The target is an Arm DNA-binding domain-containing protein from Bacteroidota.

Target sequence: MKSNFHLLFYIRKQKNYKGSTMPIYMRITVNGKRADMSAGRDCDPTKWNSHSGRGIGTKEEIKALNNYLDSLQTKLQNAHYRA

Starting antibody Fv, numbered sequentially along each chain: VH: EVQLQESGPSLVKPSQTLSLTCSVTGDSVTSLFWSWIRKFPGNKLEYMGYIFLGSFTTYHPSLKSRISITRDTSKNQYYLQLNSVTTEDTATYYCARTLNEYWGQGTSVTVSS VL: DIVLTQSPATLSVTPGDSVSLSCRASQSVRELLHWYQQKSHESPRLLIKYDDERLSGIPSRFSGSGSGTDFTLSINSVETEDFGMYFCQQGKNFRFTFGGGTKLEIK

In silico complex, binder last:
């Protein structure tokens, strides 16, 4: 039986934040154990869909962000599946 | 409770390969991050690299040409190989899990003729 | 790569003093900075993760703060057991690095 794997991309609400973009984090859960770390990109919170864990819109920077997140998710899921 | 224990030689000659084992209980070495970190004389820490999800490795740029981190899932162990060592590789070597909240006790390695 | 510069290199204090240890990053590492303590002859111990989240069992006299590139570990009323090395570490971009460390020693 394969262990459970879950990946969530999110923007973390931050005290004293004053910028226009915020870091995207990812939470990796394997068999109930969690690690949070950077997803390696930032996004404007007003252009972020917390349910899908993706950016909103059709602008090129949003498309590039979503392609990056898709690629990262696929890479991590494939590694877990094959492990 | 997660436990990690390093094992390997305490003395290695220059130009040889340093090989260390981390034995893990309480978690799978294919889940999350499994790291090698060393402390030099003079109390400086260096993050050598990790294996993540049993597949992805990332190494310190200065070590990339001579370091390898691998795992054996059936033994629940992961390994450090450091090729072509010099006296500057003398350090205490630690294995550690995920954001390094669990550490082994460390193993002292001296590189000397 | 992200360089972490810790200062001071050595901080000499009397038990009961309150101190601040600095970690400055060459680029923003917001919410991904971690703090470790290492006493003589022990393995490092994670104190604070994600800038300000104290691990279970870490005394409340330890606190993390900061933003962007400038981070501080504060120790309110230093105790004799607190002397040792303190390191910051960043986890941005999947490449983890340590700062050079601050030695906290008895005056």
């Amino acid at each position: 039986m394969k262990s459970n794997f879950h990946l969530l991309f999110y923007i973390r609400k931050q005290k004293n934040y004053k910028g226009s973009t915020m870091p995207i984090y990812m939470r990796i859960t394997v068999n109930g154990k969690r690690a949070d770390m950077s997803a390696g990109r930032d996004c404007d919170p007003t252009k972020w869909n917390s349910h899908s864990g993706r950016g909103i819109g059709t602008k090129e920077e949003i498309k590039a962000l979503n392609n990056y997140l898709d690629s990262l998710q696929t890479k991590l899921q494939n590694a877990h599946y094959r492990a | 409770e997660v436990q990690l224990q390093e094992s390997g030689p305490s003395l290695v000659k220059p130009s040889q390969t340093l090989s260390l084992t981390c034995s893990v209980t309480g978690d799978s070495v294919t889940s999350l991050f499994w790291s090698w970190i060393r402390k030099f004389p003079g109390n400086k820490l260096e993050y050598m690299g990790y294996i993540f999800l049993g597949s992805f490795t990332t190494y310190h740029p200065s070590l990339k040409s001579r370091i390898s981190i691998t795992r054996d899932t059936s033994k629940n162990q992961y390994y450090l190989q450091l090729n072509s060592v010099t006296t500057e590789d003398t350090a205490t070597y630690y294995c550690a899990r995920t954001l390094n909240e669990y550490w082994g006790q460390g193993t002292s390695v001296t590189v000397s003729s | 790569d992200i360089v972490l510069t810790q200062s001071p290199a050595t901080l000499s204090v009397t038990p009961g003093d309150s101190v601040s240890l600095s970690c400055r990053a060459s680029q923003s590492v917001r919410e991904l900075l971690h703090w470790y303590q290492q006493k003589s002859h022990e393995s490092p111990r994670l104190l604070i993760k994600y800038d300000d989240e104290r691990l279970s069992g870490i005394p409340s006299r330890f606190s993390g703060s900061g933003s962007g590139t400038d981070f501080t570990l504060s120790i309110n009323s230093v105790e004799t057991e607190d002397f040792g090395m303190y390191f910051c570490q960043q986890g941005k971009n999947f490449r983890f690095t340590f700062g050079g460390g601050t030695k906290l020693e008895i005056k």

All structures and binding effects described here are computed predictions, not measurements.

## Variant 1

The first variant is heavy Thr30Ser + light Arg30Tyr + light Leu32Asn. In the starting design, the threonine touches target Ala83, the arginine Pro23 and Tyr25, and the leucine Tyr25, Met37 and Ser38. Predicted affinity is lower, so the start remains the parent. No reliable binding pose emerges to explain why.

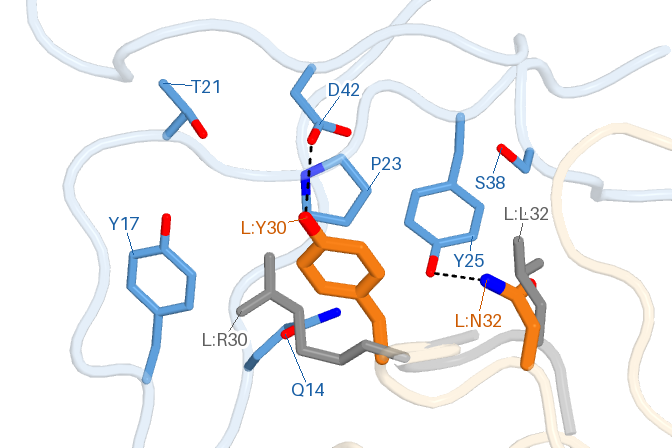
Light Arg30Tyr + light Leu32Asn near target Pro23 and Tyr25, with old side chains gray, new ones orange and target residues blue. These views use one predicted model apiece and draw its polar contacts as dashes; only those that persist from model to model count as bonds in the text.

## Variant 2

Heavy Leu53Val + light Arg30Ser shortens a leucine resting against target Phe5, Leu76 and Ala79, along with the arginine over Pro23. The pair lowers predicted affinity and is dropped. Lost packing is plausible, but the pose is too uncertain to tell.

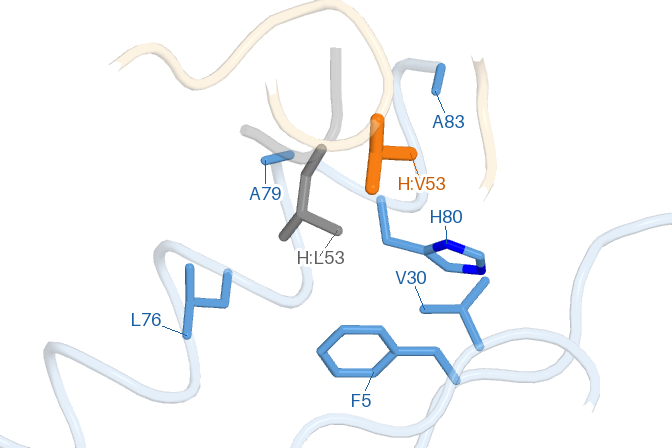
Heavy Leu53Val near target Phe5, Leu76 and Ala79.

## Variant 3

Heavy Phe33Leu + heavy Thr98Tyr changes residues touching target Met37 and Ala35, respectively. Predicted affinity is similar, and the parent stays. Each replacement keeps the same partner, suggesting some freedom in side-chain size here.

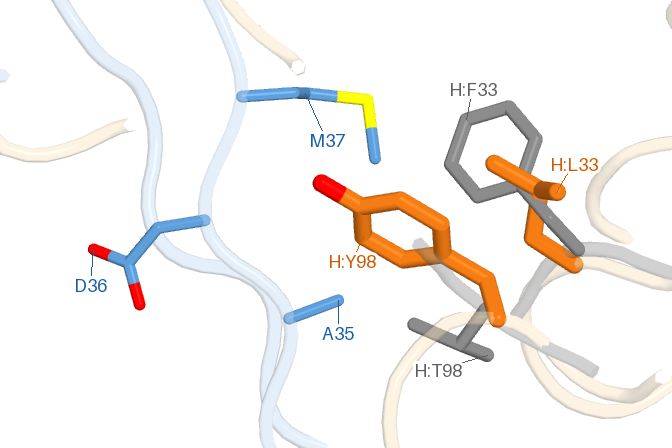
Heavy Phe33Leu + heavy Thr98Tyr near target Ala35 and Met37.

## Variant 4

In light Arg30Tyr + light Gly91Asp + light Lys92Tyr, the outgoing arginine contacts target Pro23 and Tyr25, the glycine has no stable partner, and the lysine grazes Ser38. Predicted affinity is much higher, and this variant becomes the parent.

Light Tyr30 lies against target Met22 and Pro23 and hydrogen-bonds to Thr21 and Asp42. Light Tyr92 covers target Gly40 and Arg41, with backbone-mediated hydrogen bonds at Ser38 and Gly40. Light Asp91 only brushes target Ser38. Tyrosine offers both a flat packing surface and a polar hydroxyl, which probably suits these target loops, although no single substitution can be credited.

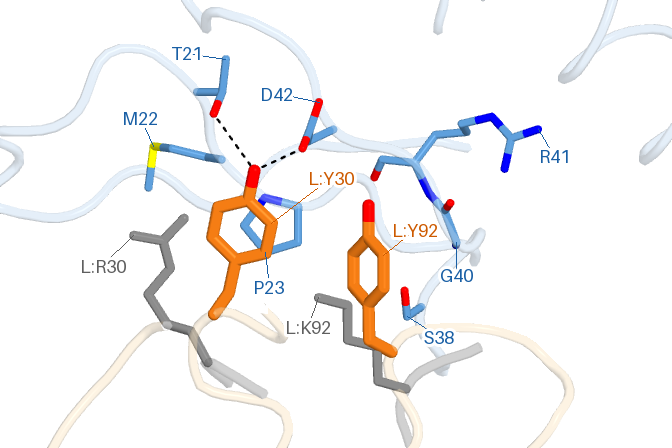
Light Arg30Tyr + light Lys92Tyr near target Thr21, Pro23, Gly40 and Asp42.

## Variant 5

Next comes heavy Leu32Ile + heavy Phe56Tyr + light Phe94Gly. The leucine meets target Ala35, heavy Phe56 meets target Leu72 and Leu76, and light Phe94 sits among target Met26, Met37, Ala39 and Leu72. The variant is discarded, with far lower predicted affinity. Isoleucine retains target Ala35 and tyrosine contacts Lys75 and Leu76, but glycine holds nothing. Uncovering that hydrophobic patch is the likeliest cost.

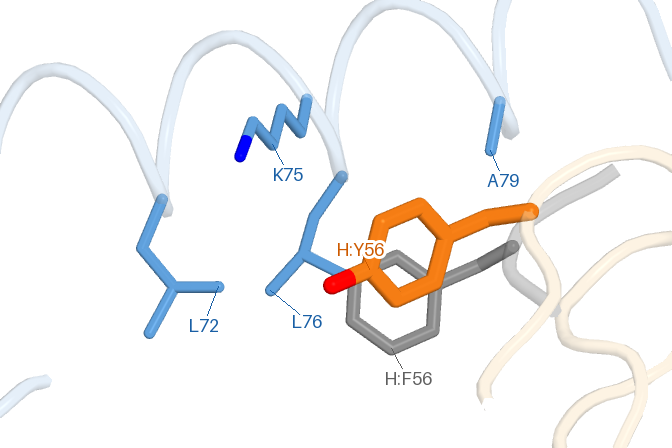
Heavy Phe56Tyr near target Leu72, Lys75 and Leu76.

## Variant 6

Light Phe94Leu + light Phe96Leu replaces the ring in that patch and a second ring touching target Met37. With predicted affinity essentially unchanged, the parent is kept. Light Leu94 still reaches target Ala39 and Leu72, while light Leu96 loses contact. Unlike glycine, leucine may provide enough nonpolar surface at light 94.

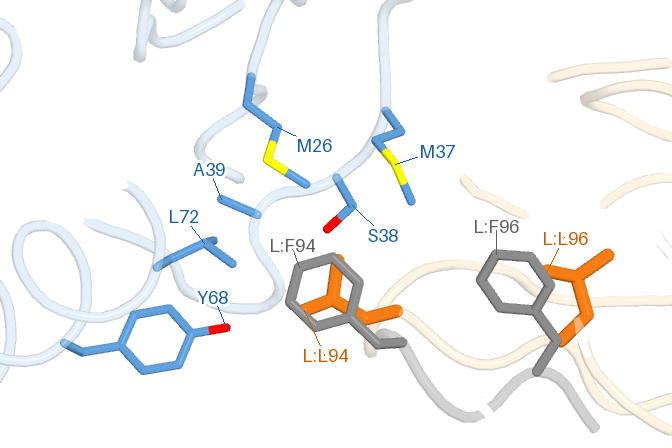
Light Phe94Leu + light Phe96Leu near target Met37, Ala39 and Leu72.

## Variant 7

Heavy Leu53Trp + heavy Leu99Tyr + light Tyr92Gln alters, in order, a contact with target Ala79, an unengaged position, and the ring over target Gly40 and Arg41. Predicted affinity comes out much lower, and the parent stands.

The tryptophan spreads across target Phe5, Ile28, Val30 and the nearby helix, and heavy Tyr99 bonds to the backbone of target Asp36. Light Gln92, however, gives up target Gly40 and Arg41. That loss may outweigh the gains, or the tryptophan may fit poorly despite its reach.

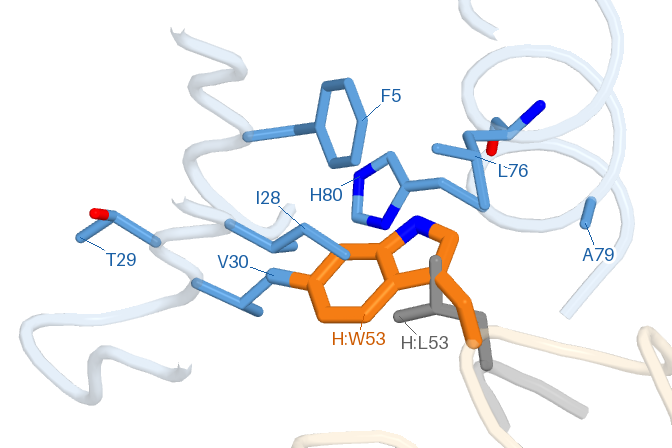
Heavy Leu53Trp near target Phe5, Ile28, Val30 and Ala79.

## Variant 8

Heavy Thr30Ser + light Leu32Asn changes a threonine now without a steady partner and a leucine against target Tyr25 and Ser38. Predicted affinity is higher, making this the new parent. The serine makes no lasting contact, whereas light Asn32 both packs against and hydrogen-bonds to target Tyr25. Neighboring light Glu31 trades its bond to that tyrosine for one to the backbone of target Lys15. This polar rearrangement probably explains the gain.

Both substitutions appear in variant 1, which differs from this design only at light 91 and 92. Their surroundings evidently matter.

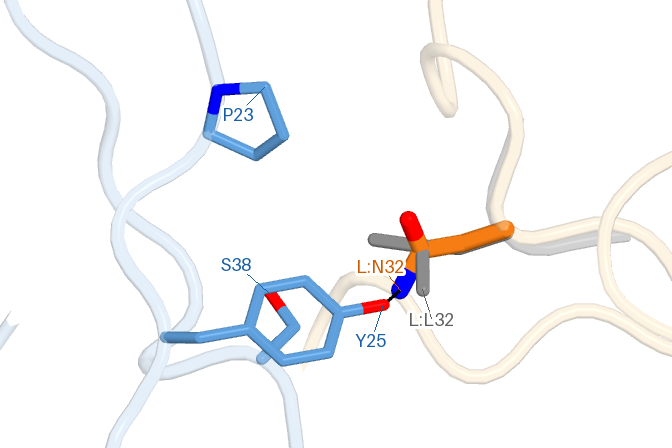
Light Leu32Asn near target Tyr25 and Ser38.

## Variant 9

In heavy Phe52Leu + heavy Leu99Gln, the original phenylalanine touches target Ile28 and Leu76, while the original leucine is unengaged. Predicted affinity hardly moves, and neither change is kept. Heavy Leu52 holds only target Ile28, and the glutamine skims Asp36, so the full ring seems dispensable.

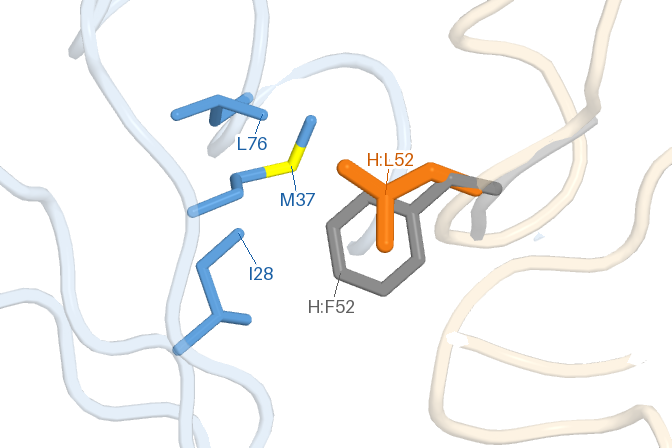
Heavy Phe52Leu near target Ile28 and Leu76.

## Variant 10

Light Tyr30Met + light Tyr50Phe replaces one tyrosine bonded to target Thr21 and Asp42 and another lying against Arg12 and Tyr25. Much lower predicted affinity leaves the parent in place. Methionine still packs along the loop but forms neither hydrogen bond, and phenylalanine keeps only target Arg12. The missing bonds are a likely cause, though either substitution could contribute.

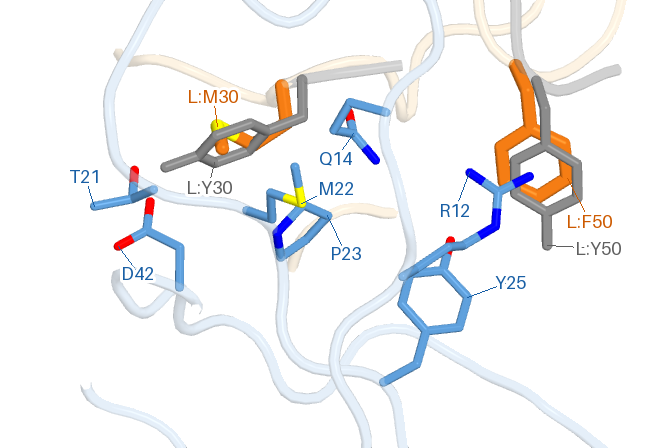
Light Tyr30Met + light Tyr50Phe near target Arg12, Thr21, Tyr25 and Asp42.

## Variant 11

Heavy Ser55Met + light Ser28Trp enlarges serines that just reach target Ala79 and Tyr17, respectively. Predicted affinity is lower, and both are set aside. The tryptophan finds no stable partner. The methionine takes over target Ala79 and His80 from heavy Leu53, so it may displace packing more than add to it.

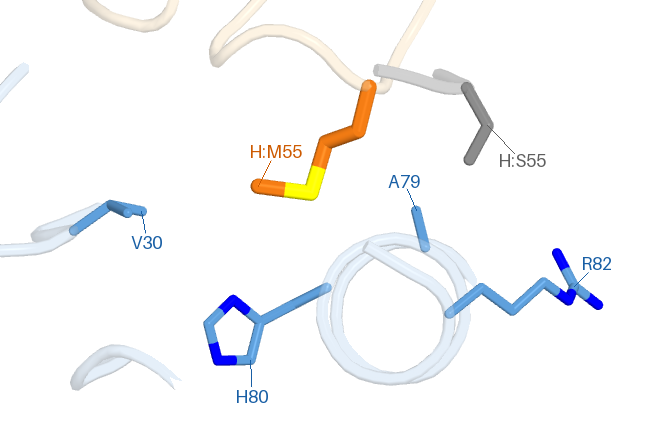
Heavy Ser55Met near target Ala79 and His80.

## Variant 12

Heavy Leu32Lys + heavy Ser55Gly exchanges the leucine on target Ala35 and the serine beside Ala79. The parent is retained, as predicted affinity is comparable. Lysine makes no steady contact and glycine stays marginal. Heavy Phe52 picks up target Ala35 and Met37, perhaps compensating.

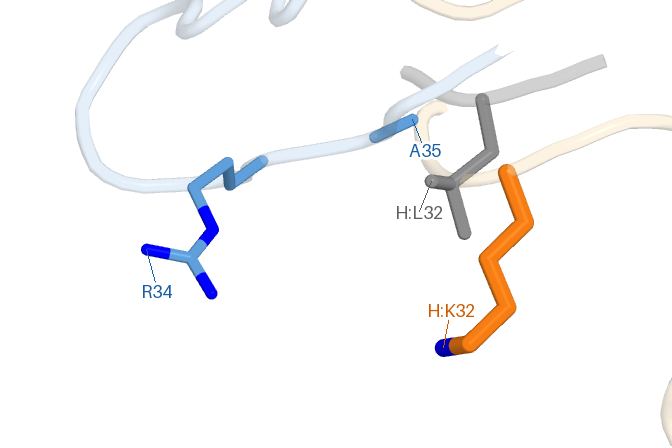
Heavy Leu32Lys near target Arg34 and Ala35.

## Variant 13

Heavy Leu53Val + light Tyr30Ile replaces the leucine against target Leu76, Ala79 and His80 and the tyrosine bridging Thr21 and Asp42. This gives lower predicted affinity and is not carried forward. Valine leaves the helix for target Phe5, while isoleucine touches the loops without hydrogen bonding. Both losses could plausibly matter.

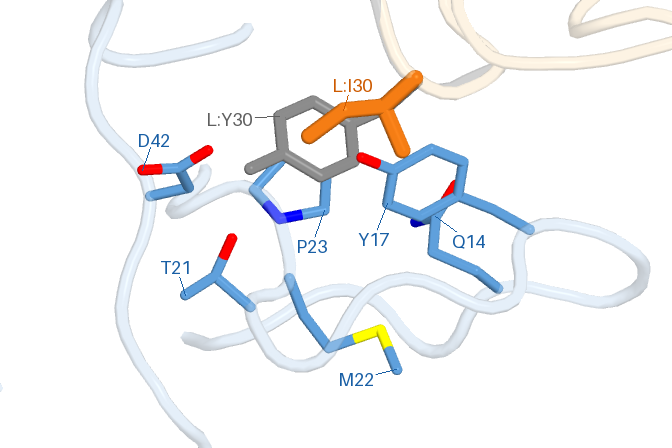
Light Tyr30Ile near target Thr21, Pro23 and Asp42.

## Variant 14

This variant is light Asp52Gln + light Tyr92Asn + light Phe94Trp. The aspartate forms a salt bridge with target Lys15 and a hydrogen bond with Asn16, the tyrosine covers Gly40 and Arg41, and the phenylalanine occupies the Met37 patch. Predicted affinity is far lower, so the parent continues.

Tryptophan preserves the patch contacts, but neutral glutamine cannot form the salt bridge, and asparagine keeps only the backbone bond with target Ser38. Weakened loop contacts are the likely explanation.

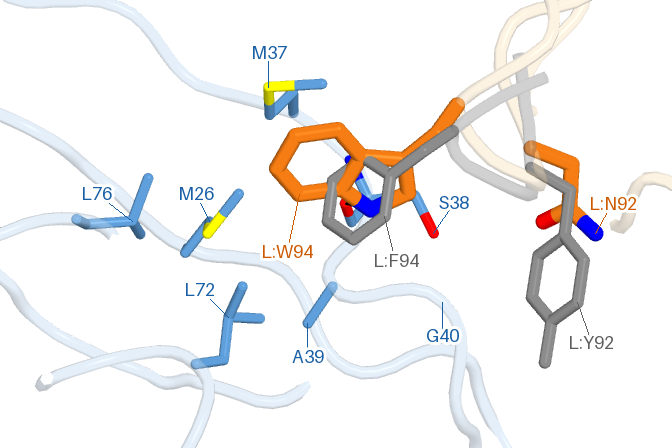
Light Tyr92Asn + light Phe94Trp near target Met37, Ser38 and Gly40.

## Variant 15

Light Tyr30His + light Asp91Gln + light Tyr92Leu changes the tyrosines at target Asp42 and Gly40, plus the aspartate grazing Ser38. Predicted affinity ends up much lower, and the variant is dropped. The pose shifts: histidine bonds to target Gln14, glutamine is unengaged, and leucine retains only a backbone bond with Ser38. The tyrosines may help hold the antibody in position.

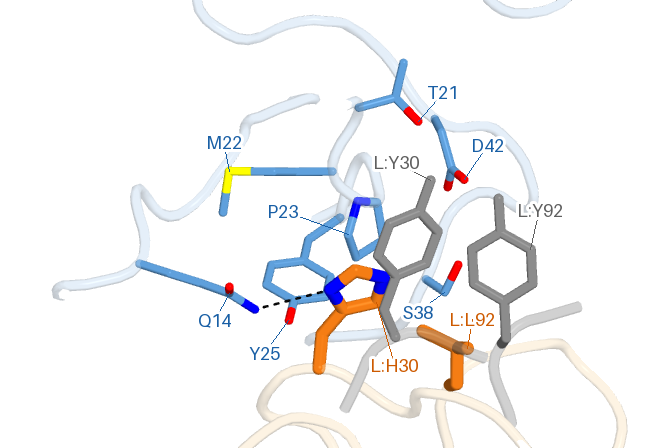
Light Tyr30His + light Tyr92Leu near target Gln14, Ser38 and Asp42.

## Variant 16

Heavy Ser55Trp + light Asp91Tyr puts large rings at positions that scarcely meet target Ala79 and Ser38. The result is much lower predicted affinity, with no change of parent. Tryptophan reaches target Ala79, Arg82 and Ala83, while tyrosine remains peripheral. Heavy Phe56 loses target Leu72, but the contacts do not clearly explain so large a drop.

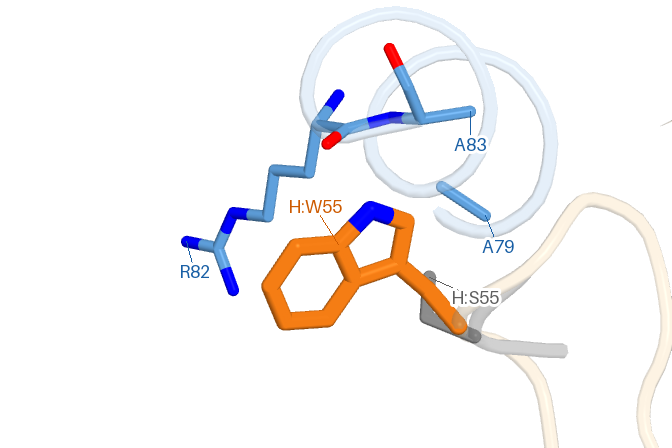
Heavy Ser55Trp near target Ala79, Arg82 and Ala83.

## Variant 17

Heavy Phe33Ser + light Asp91Ser removes a ring on target Met37 and a charge beside Ser38. Predicted affinity stays about level, and the parent remains. Heavy Ser33 loses contact, but heavy Phe52 gains target Met37, possibly filling in. Light Ser91 is as marginal as the aspartate, suggesting the charge is unnecessary.

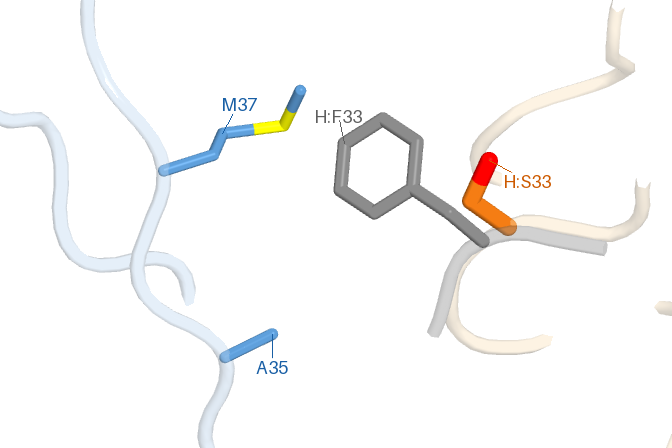
Heavy Phe33Ser near target Ala35 and Met37.

## What the predictions favor

The best design is variant 8, with much higher predicted affinity than the start. It carries heavy Thr30Ser + light Arg30Tyr + light Leu32Asn + light Gly91Asp + light Lys92Tyr.

Final sequence: VH: EVQLQESGPSLVKPSQTLSLTCSVTGDSVSSLFWSWIRKFPGNKLEYMGYIFLGSFTTYHPSLKSRISITRDTSKNQYYLQLNSVTTEDTATYYCARTLNEYWGQGTSVTVSS VL: DIVLTQSPATLSVTPGDSVSLSCRASQSVYENLHWYQQKSHESPRLLIKYDDERLSGIPSRFSGSGSGTDFTLSINSVETEDFGMYFCQQDYNFRFTFGGGTKLEIK

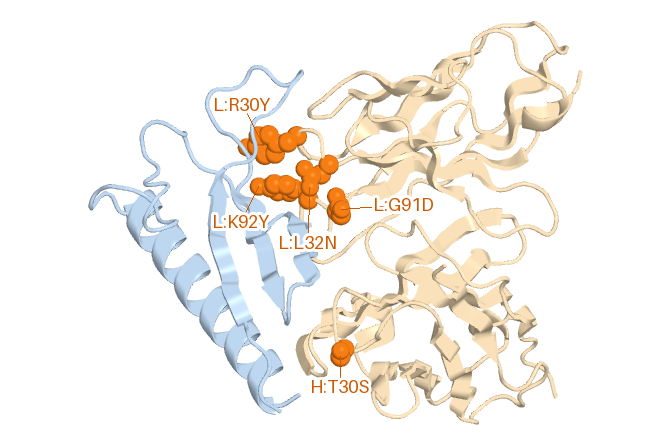
The final complex, with the target pale blue, the binder pale orange and side chains that differ from the start as orange spheres.

The predictions favor a light chain that grips the target's loops through both packing and hydrogen bonds. That means tyrosine at light 30 for target Thr21, Pro23 and Asp42, tyrosine at light 92 for target Gly40 and Arg41, and asparagine at light 32 for target Tyr25. Acidic light Asp52 and Glu53 complement target Lys15 and Arg12.

Nonpolar contacts complete the modelled interface: a sizeable hydrophobic residue at light 94 for the patch around target Ala39 and Leu72, and heavy Leu53 and Phe56 along the target helix. Heavy 32, 33 and 52 appear more forgiving.

The predictions argue against replacing light Tyr30 or Tyr92, putting glycine at light 94, resizing heavy Leu53, or adding bulk at heavy 55, though each warning rests on substitutions made in combination.